Client: The target is a DUF1653 domain-containing protein: MSHDLPPLIETPPGLYRHYKGQLYEVVGTARHSESLEPMTLYRALYGEKGLWVRPAAMFNEDVVIEGIRQPRFARQPD

The starting nanobody, numbered sequentially along its chain: QVQLQESGGGLVQPGGSLRLSCAASGTSISENIFGWYRQAPGKERELVASIFISGGTNYAESVEGRFTISRDNVKNTLYLQMNSLKPEDTAMYYCRDLVADSWGQGTQVTVSS

Consultant: All structures and outcomes here come from computation, not from experiment.

Client: Say we engineer Asn58 to Lys into the binder. Gain, loss, or no real change?

Consultant: A predicted loss. In CDR2, Asn58 only grazes the target's Asp78. Lysine might seem a natural partner for that acid, but the mutant has no reliable placement on the target, so no salt bridge can be claimed.

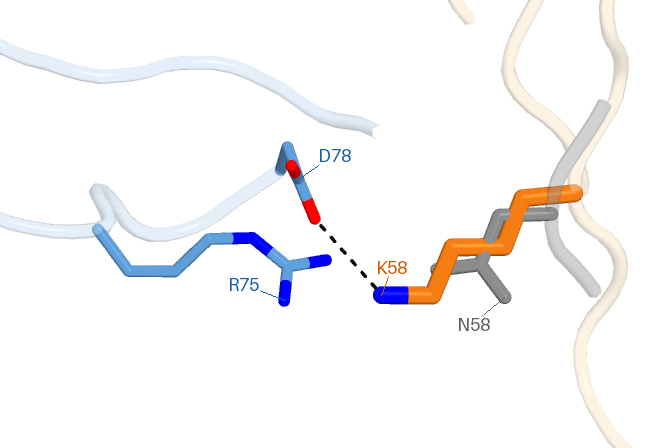
Asn58 to Lys near the target's Arg75 and Asp78, with the old side chain gray, the new one orange and target residues blue. Only one of the repeated predictions is pictured each time, with dashes for its possible hydrogen bonds; only those that persist from model to model count as bonds in the text.

Client: How does Phe52 to His look for binding?

Consultant: Very poor; predicted binding deteriorates sharply. This CDR2 ring lies against the target's Gly14, Glu25 and Asp78. Histidine leaves the docking uncertain, perhaps because its smaller, polar ring covers that surface less well.

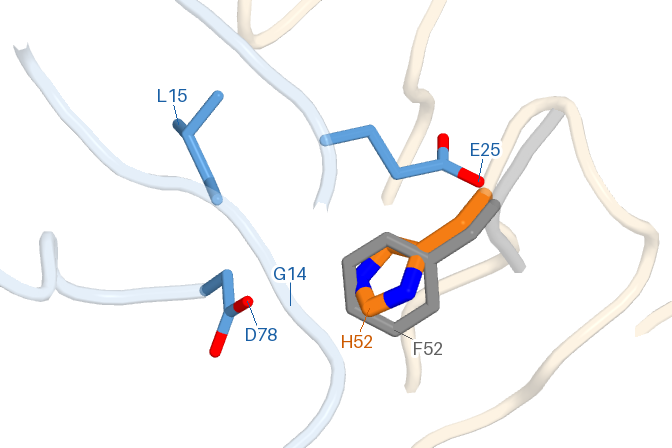
Phe52 to His, with the target's Gly14, Leu15, Glu25 and Asp78.

Client: Quick sanity check on Leu98 to Tyr: gain, loss, or wash?

Consultant: A large predicted loss. Leu98, in CDR3, rests against the target's Asp78. No dependable complex emerges with tyrosine, whose rigid ring may fit badly there.

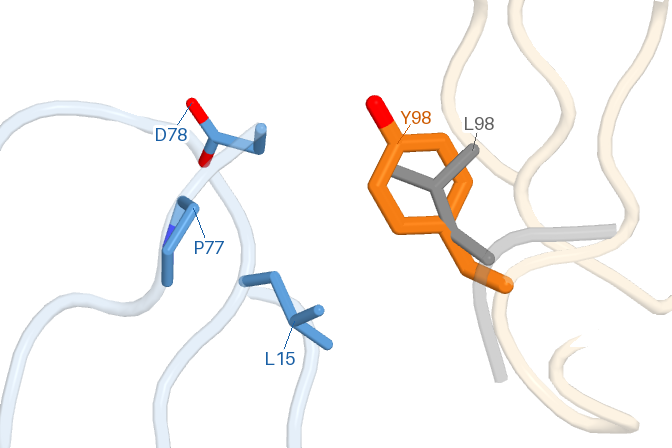
Leu98 to Tyr, overlaid on the template's pose, with the target's Leu15, Pro77 and Asp78.

Client: Is the interaction likely to be reinforced by Gly56 to Ala?

Consultant: No, likely badly undermined, with no clear binding mode. Gly56 has no lasting contact with the target, so contacts don't explain this. CDR2 may need a backbone conformation that glycine adopts most easily.

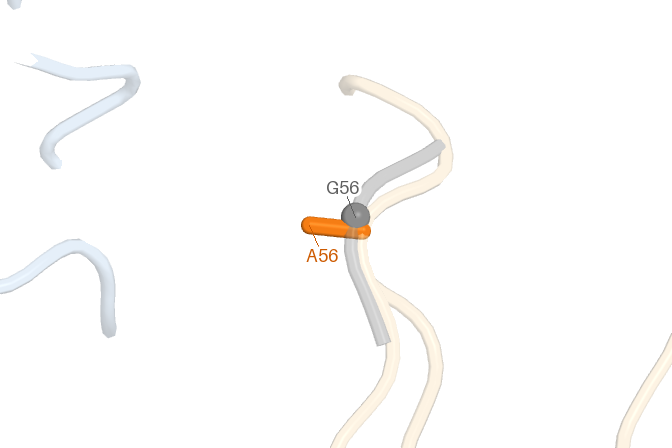
Gly56 to Ala, with no target residue close enough to show.

Client: Would Ile53 to Val disrupt binding?

Consultant: No, predicted binding looks undisturbed. Both residues make a backbone hydrogen bond from CDR2 to the target's Glu25 and pack against its Arg43. Valine is also nonpolar and beta-branched, which apparently suffices. With nothing gained, the template keeps isoleucine.

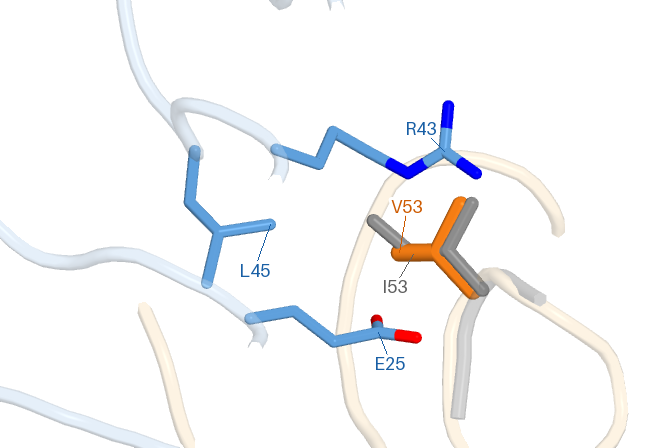
Ile53 to Val, with the target's Glu25, Arg43 and Leu45.

Client: Suppose we put in Phe52 to Leu. Gain, loss, or no real change?

Consultant: A loss in the prediction, though milder than with histidine. The ring's contacts with the target's Gly14, Glu25 and Asp78 give way to an uncertain fit. Hydrophobicity seems to help, but a broad, flat face probably matters too.

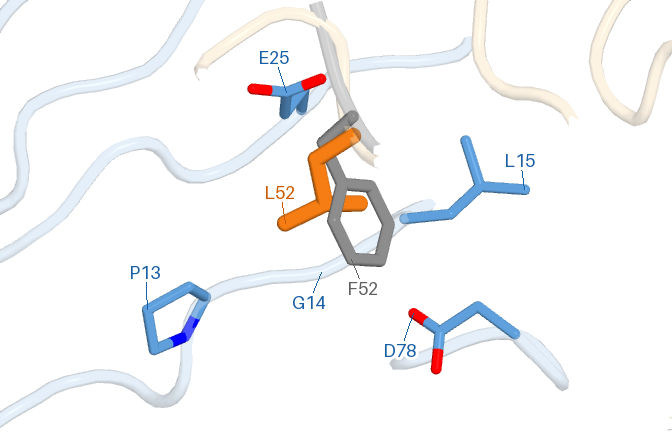
Phe52 to Leu, with the target's Pro13, Gly14, Leu15, Glu25 and Asp78.

Client: How does Ile53 to Asn look?

Consultant: Poor; modelled binding falls steeply, and the contacts with the target's Glu25 and Arg43 can no longer be trusted. Asparagine is close to valine in size, so polarity or the missing beta branch is the likelier problem.

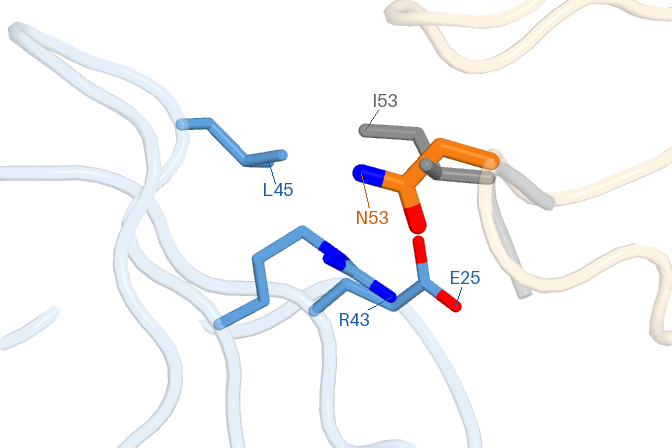
Ile53 to Asn, overlaid on the template's pose, with the target's Glu25, Arg43 and Leu45.

Client: A quick check on Asn58 to His: gain, loss, or wash?

Consultant: A large predicted loss, with the binder's position unresolved. Asparagine's light touch on the target's Asp78 hardly accounts for that. Since lysine also fares worse, room may be limited.

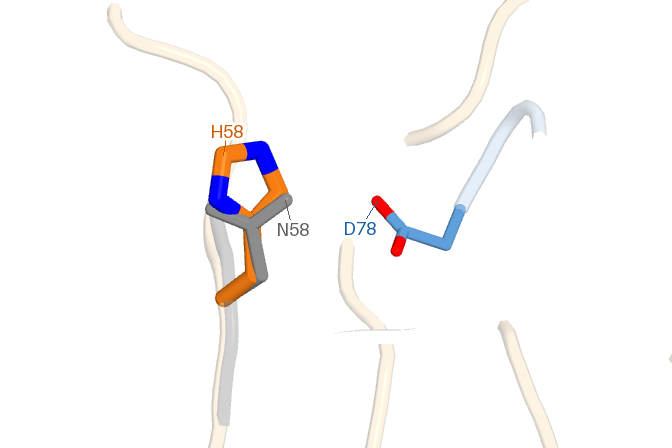
Asn58 to His, overlaid on the template's pose, with the target's Asp78.

Client: Is Glu31 to Pro likely to reinforce the interaction?

Consultant: No, likely to undermine it. Glu31, in CDR1, hydrogen-bonds through its backbone to the target's Lys49. Proline yields no convincing arrangement, possibly because it constrains that backbone and removes its amide hydrogen.

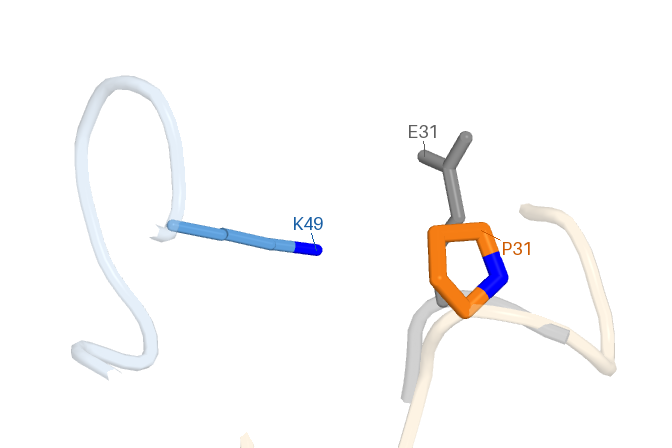
Glu31 to Pro, with the target's Lys49.

Client: Would Ile33 to Leu disrupt binding?

Consultant: Yes, severely, by the prediction. Ile33, in CDR1, sits against the target's Leu15 and Glu25, whereas the mutant finds no well-defined seat. The two residues are isomers, which suggests that the position of the branch matters.

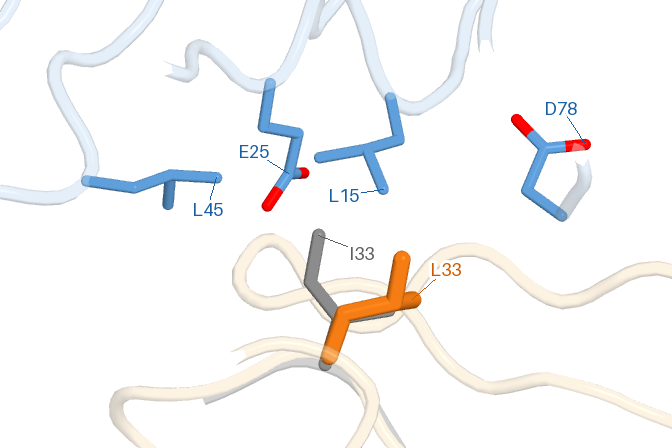
Ile33 to Leu, overlaid on the template's pose, with the target's Leu15, Glu25, Leu45 and Asp78.

Client: Say we introduce Leu98 to Gln. Gain, loss, or no real change?

Consultant: A large computed loss. Leucine's packing on the target's Asp78 has no credible replacement. The neutral amide may give up nonpolar contact without gaining a good polar one.

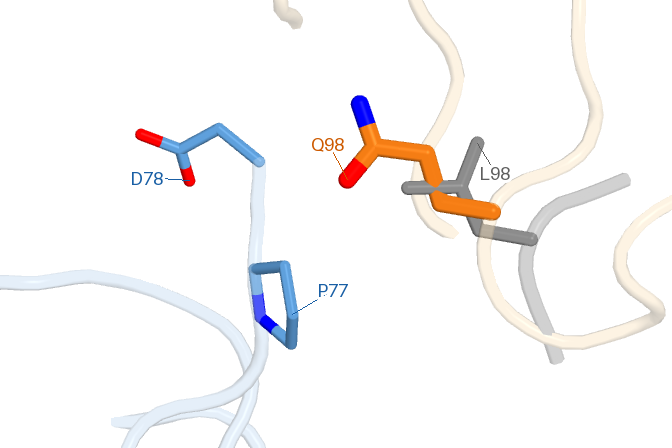
Leu98 to Gln, with the target's Pro77 and Asp78.

Client: How does Glu31 to Met look for binding?

Consultant: Promising: predicted binding improves, and this mutant becomes the template. The backbone hydrogen bond to the target's Lys49 survives, and the binder's Val99, in CDR3, now meets the target's Leu23. Methionine makes no new contact itself. Shedding a negative charge may help against a target with acidic residues at the site.

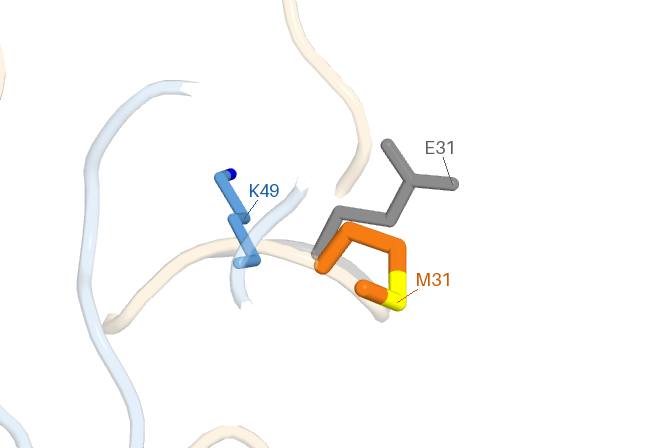
Glu31 to Met, with the target's Lys49.

Client: And Ile53 to Glu: gain, loss, or wash?

Consultant: A large predicted loss against the new template. Glutamate could in principle pair with the target's Arg43, but the docking becomes unreliable. It gives up isoleucine's nonpolar packing and may also repel the target's Glu25, the backbone's hydrogen-bond partner.

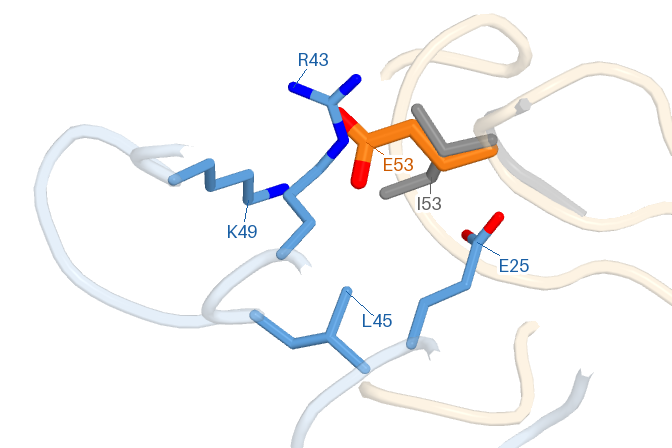
Ile53 to Glu, overlaid on the template's pose, with the target's Glu25, Arg43, Leu45 and Lys49.

Client: Is the interaction likely to be reinforced by Ile29 to Val?

Consultant: No, likely left as is, and the template stays. Neither residue at this CDR1 position engages the target consistently. The contact between the binder's Val99 and the target's Leu23 disappears at no evident cost, so it may contribute little.

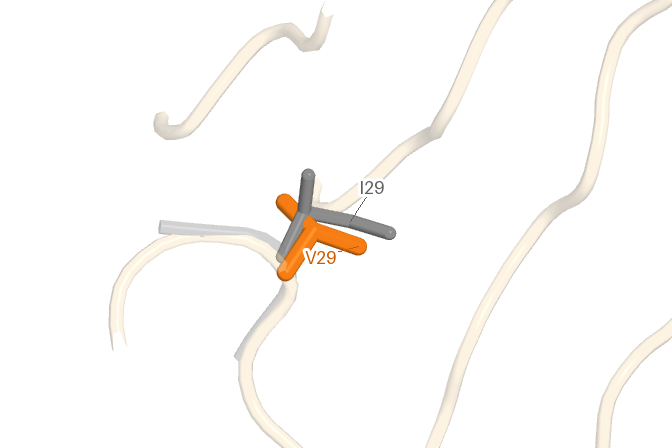
Ile29 to Val, with no target residue near enough to draw.

Client: Would Ile53 to Lys disrupt binding?

Consultant: Yes, predicted binding is heavily disrupted, with no trustworthy contacts replacing those to the target's Glu25 and Arg43. Both charges and a neutral amide fare badly here while valine is tolerated, pointing to a need for a nonpolar, branched side chain.

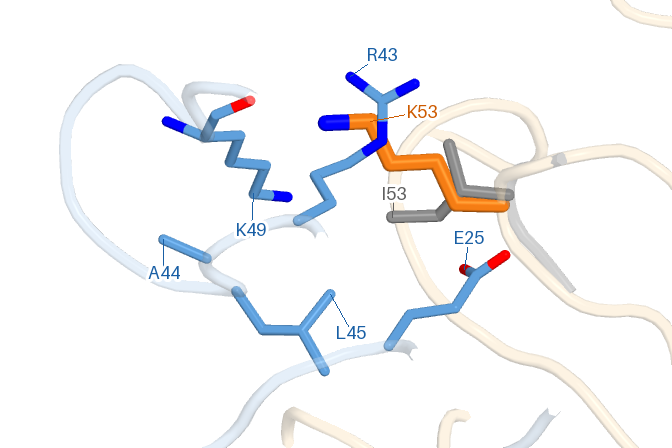
Ile53 to Lys, overlaid on the template's pose, with the target's Glu25, Arg43, Ala44, Leu45 and Lys49.

Client: Say we engineer in Ser54 to Asp. Gain, loss, or no real change?

Consultant: A large predicted loss. Ser54, in CDR2, hydrogen-bonds to the target's Glu25 through both backbone and side chain. Aspartate replaces the hydroxyl donor with a like charge, which plausibly explains why no settled complex appears.

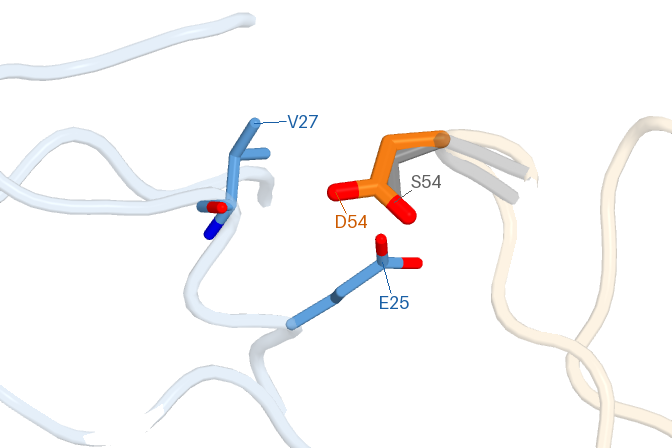
Ser54 to Asp, overlaid on the template's pose, with the target's Glu25 and Val27.

Client: How does Leu98 to Arg look?

Consultant: Very promising: predicted binding improves greatly, and this becomes the template. Where leucine rests on the target's Asp78, arginine packs against its Leu15 and hydrogen-bonds to its Pro77 backbone. The binder's framework Tyr37 gains a hydrogen bond to the Asp78 backbone, while its Ser50 shifts its bond from that backbone to the side chain and also packs there. Arginine's flexible stem and charged, hydrogen-donating tip seem to offer a combination that tyrosine and glutamine lack, though no salt bridge is seen.

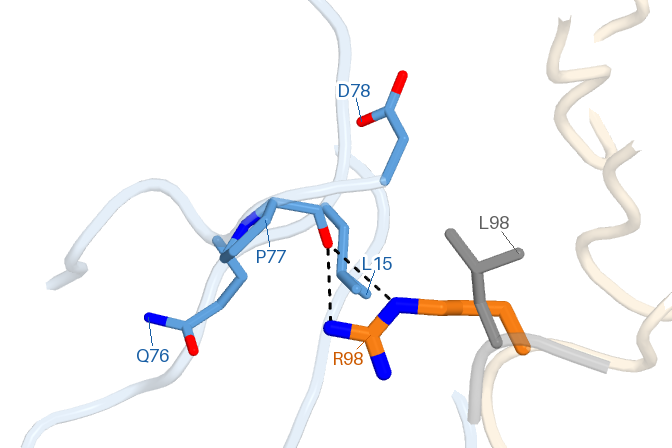
Leu98 to Arg, with the target's Leu15, Gln76, Pro77 and Asp78.

Client: Which design comes out best overall?

Consultant: The one carrying Glu31 to Met and Leu98 to Arg. It is predicted to bind far better than the start, with moderate confidence in its interface.

Its sequence is: QVQLQESGGGLVQPGGSLRLSCAASGTSISMNIFGWYRQAPGKERELVASIFISGGTNYAESVEGRFTISRDNVKNTLYLQMNSLKPEDTAMYYCRDRVADSWGQGTQVTVSS

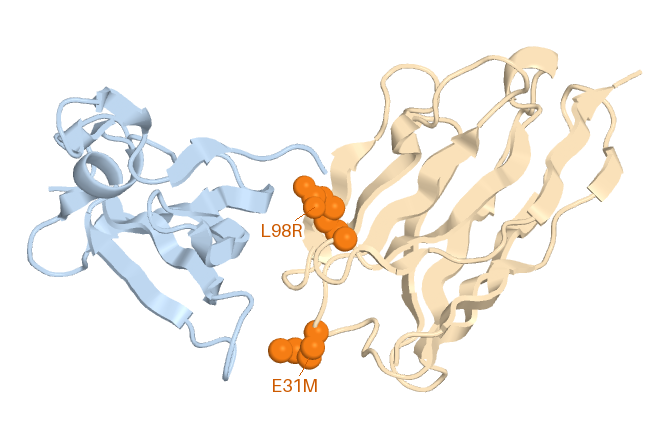
The whole final complex, with the target pale blue, the binder pale orange and the substituted side chains as orange spheres.

Client: What does this target want from a binder?

Consultant: The predictions favor engaging two of its acids, Glu25 and Asp78, and the nonpolar surface nearby. At Glu25, that means backbone hydrogen bonds from binder positions 53 and 54, with isoleucine or valine at 53 and serine's hydroxyl at 54. Asp78 takes hydrogen bonds from the binder's Tyr37, Ser50 and Asn58, plus packing from Leu47, though of these only position 58 is varied. The binder's Phe52 spans both acids with a large nonpolar ring, and its Arg98 reaches the target's Leu15 and Pro77.

They also favor keeping the binder's Ile33 and Gly56, and placing methionine at 31, whose backbone joins Asn32 in bonding to the target's Lys49. They disfavor polar or charged residues at 53, an acid at 54, smaller side chains at 52, bulkier ones at 58, proline at 31, and tyrosine or glutamine at 98.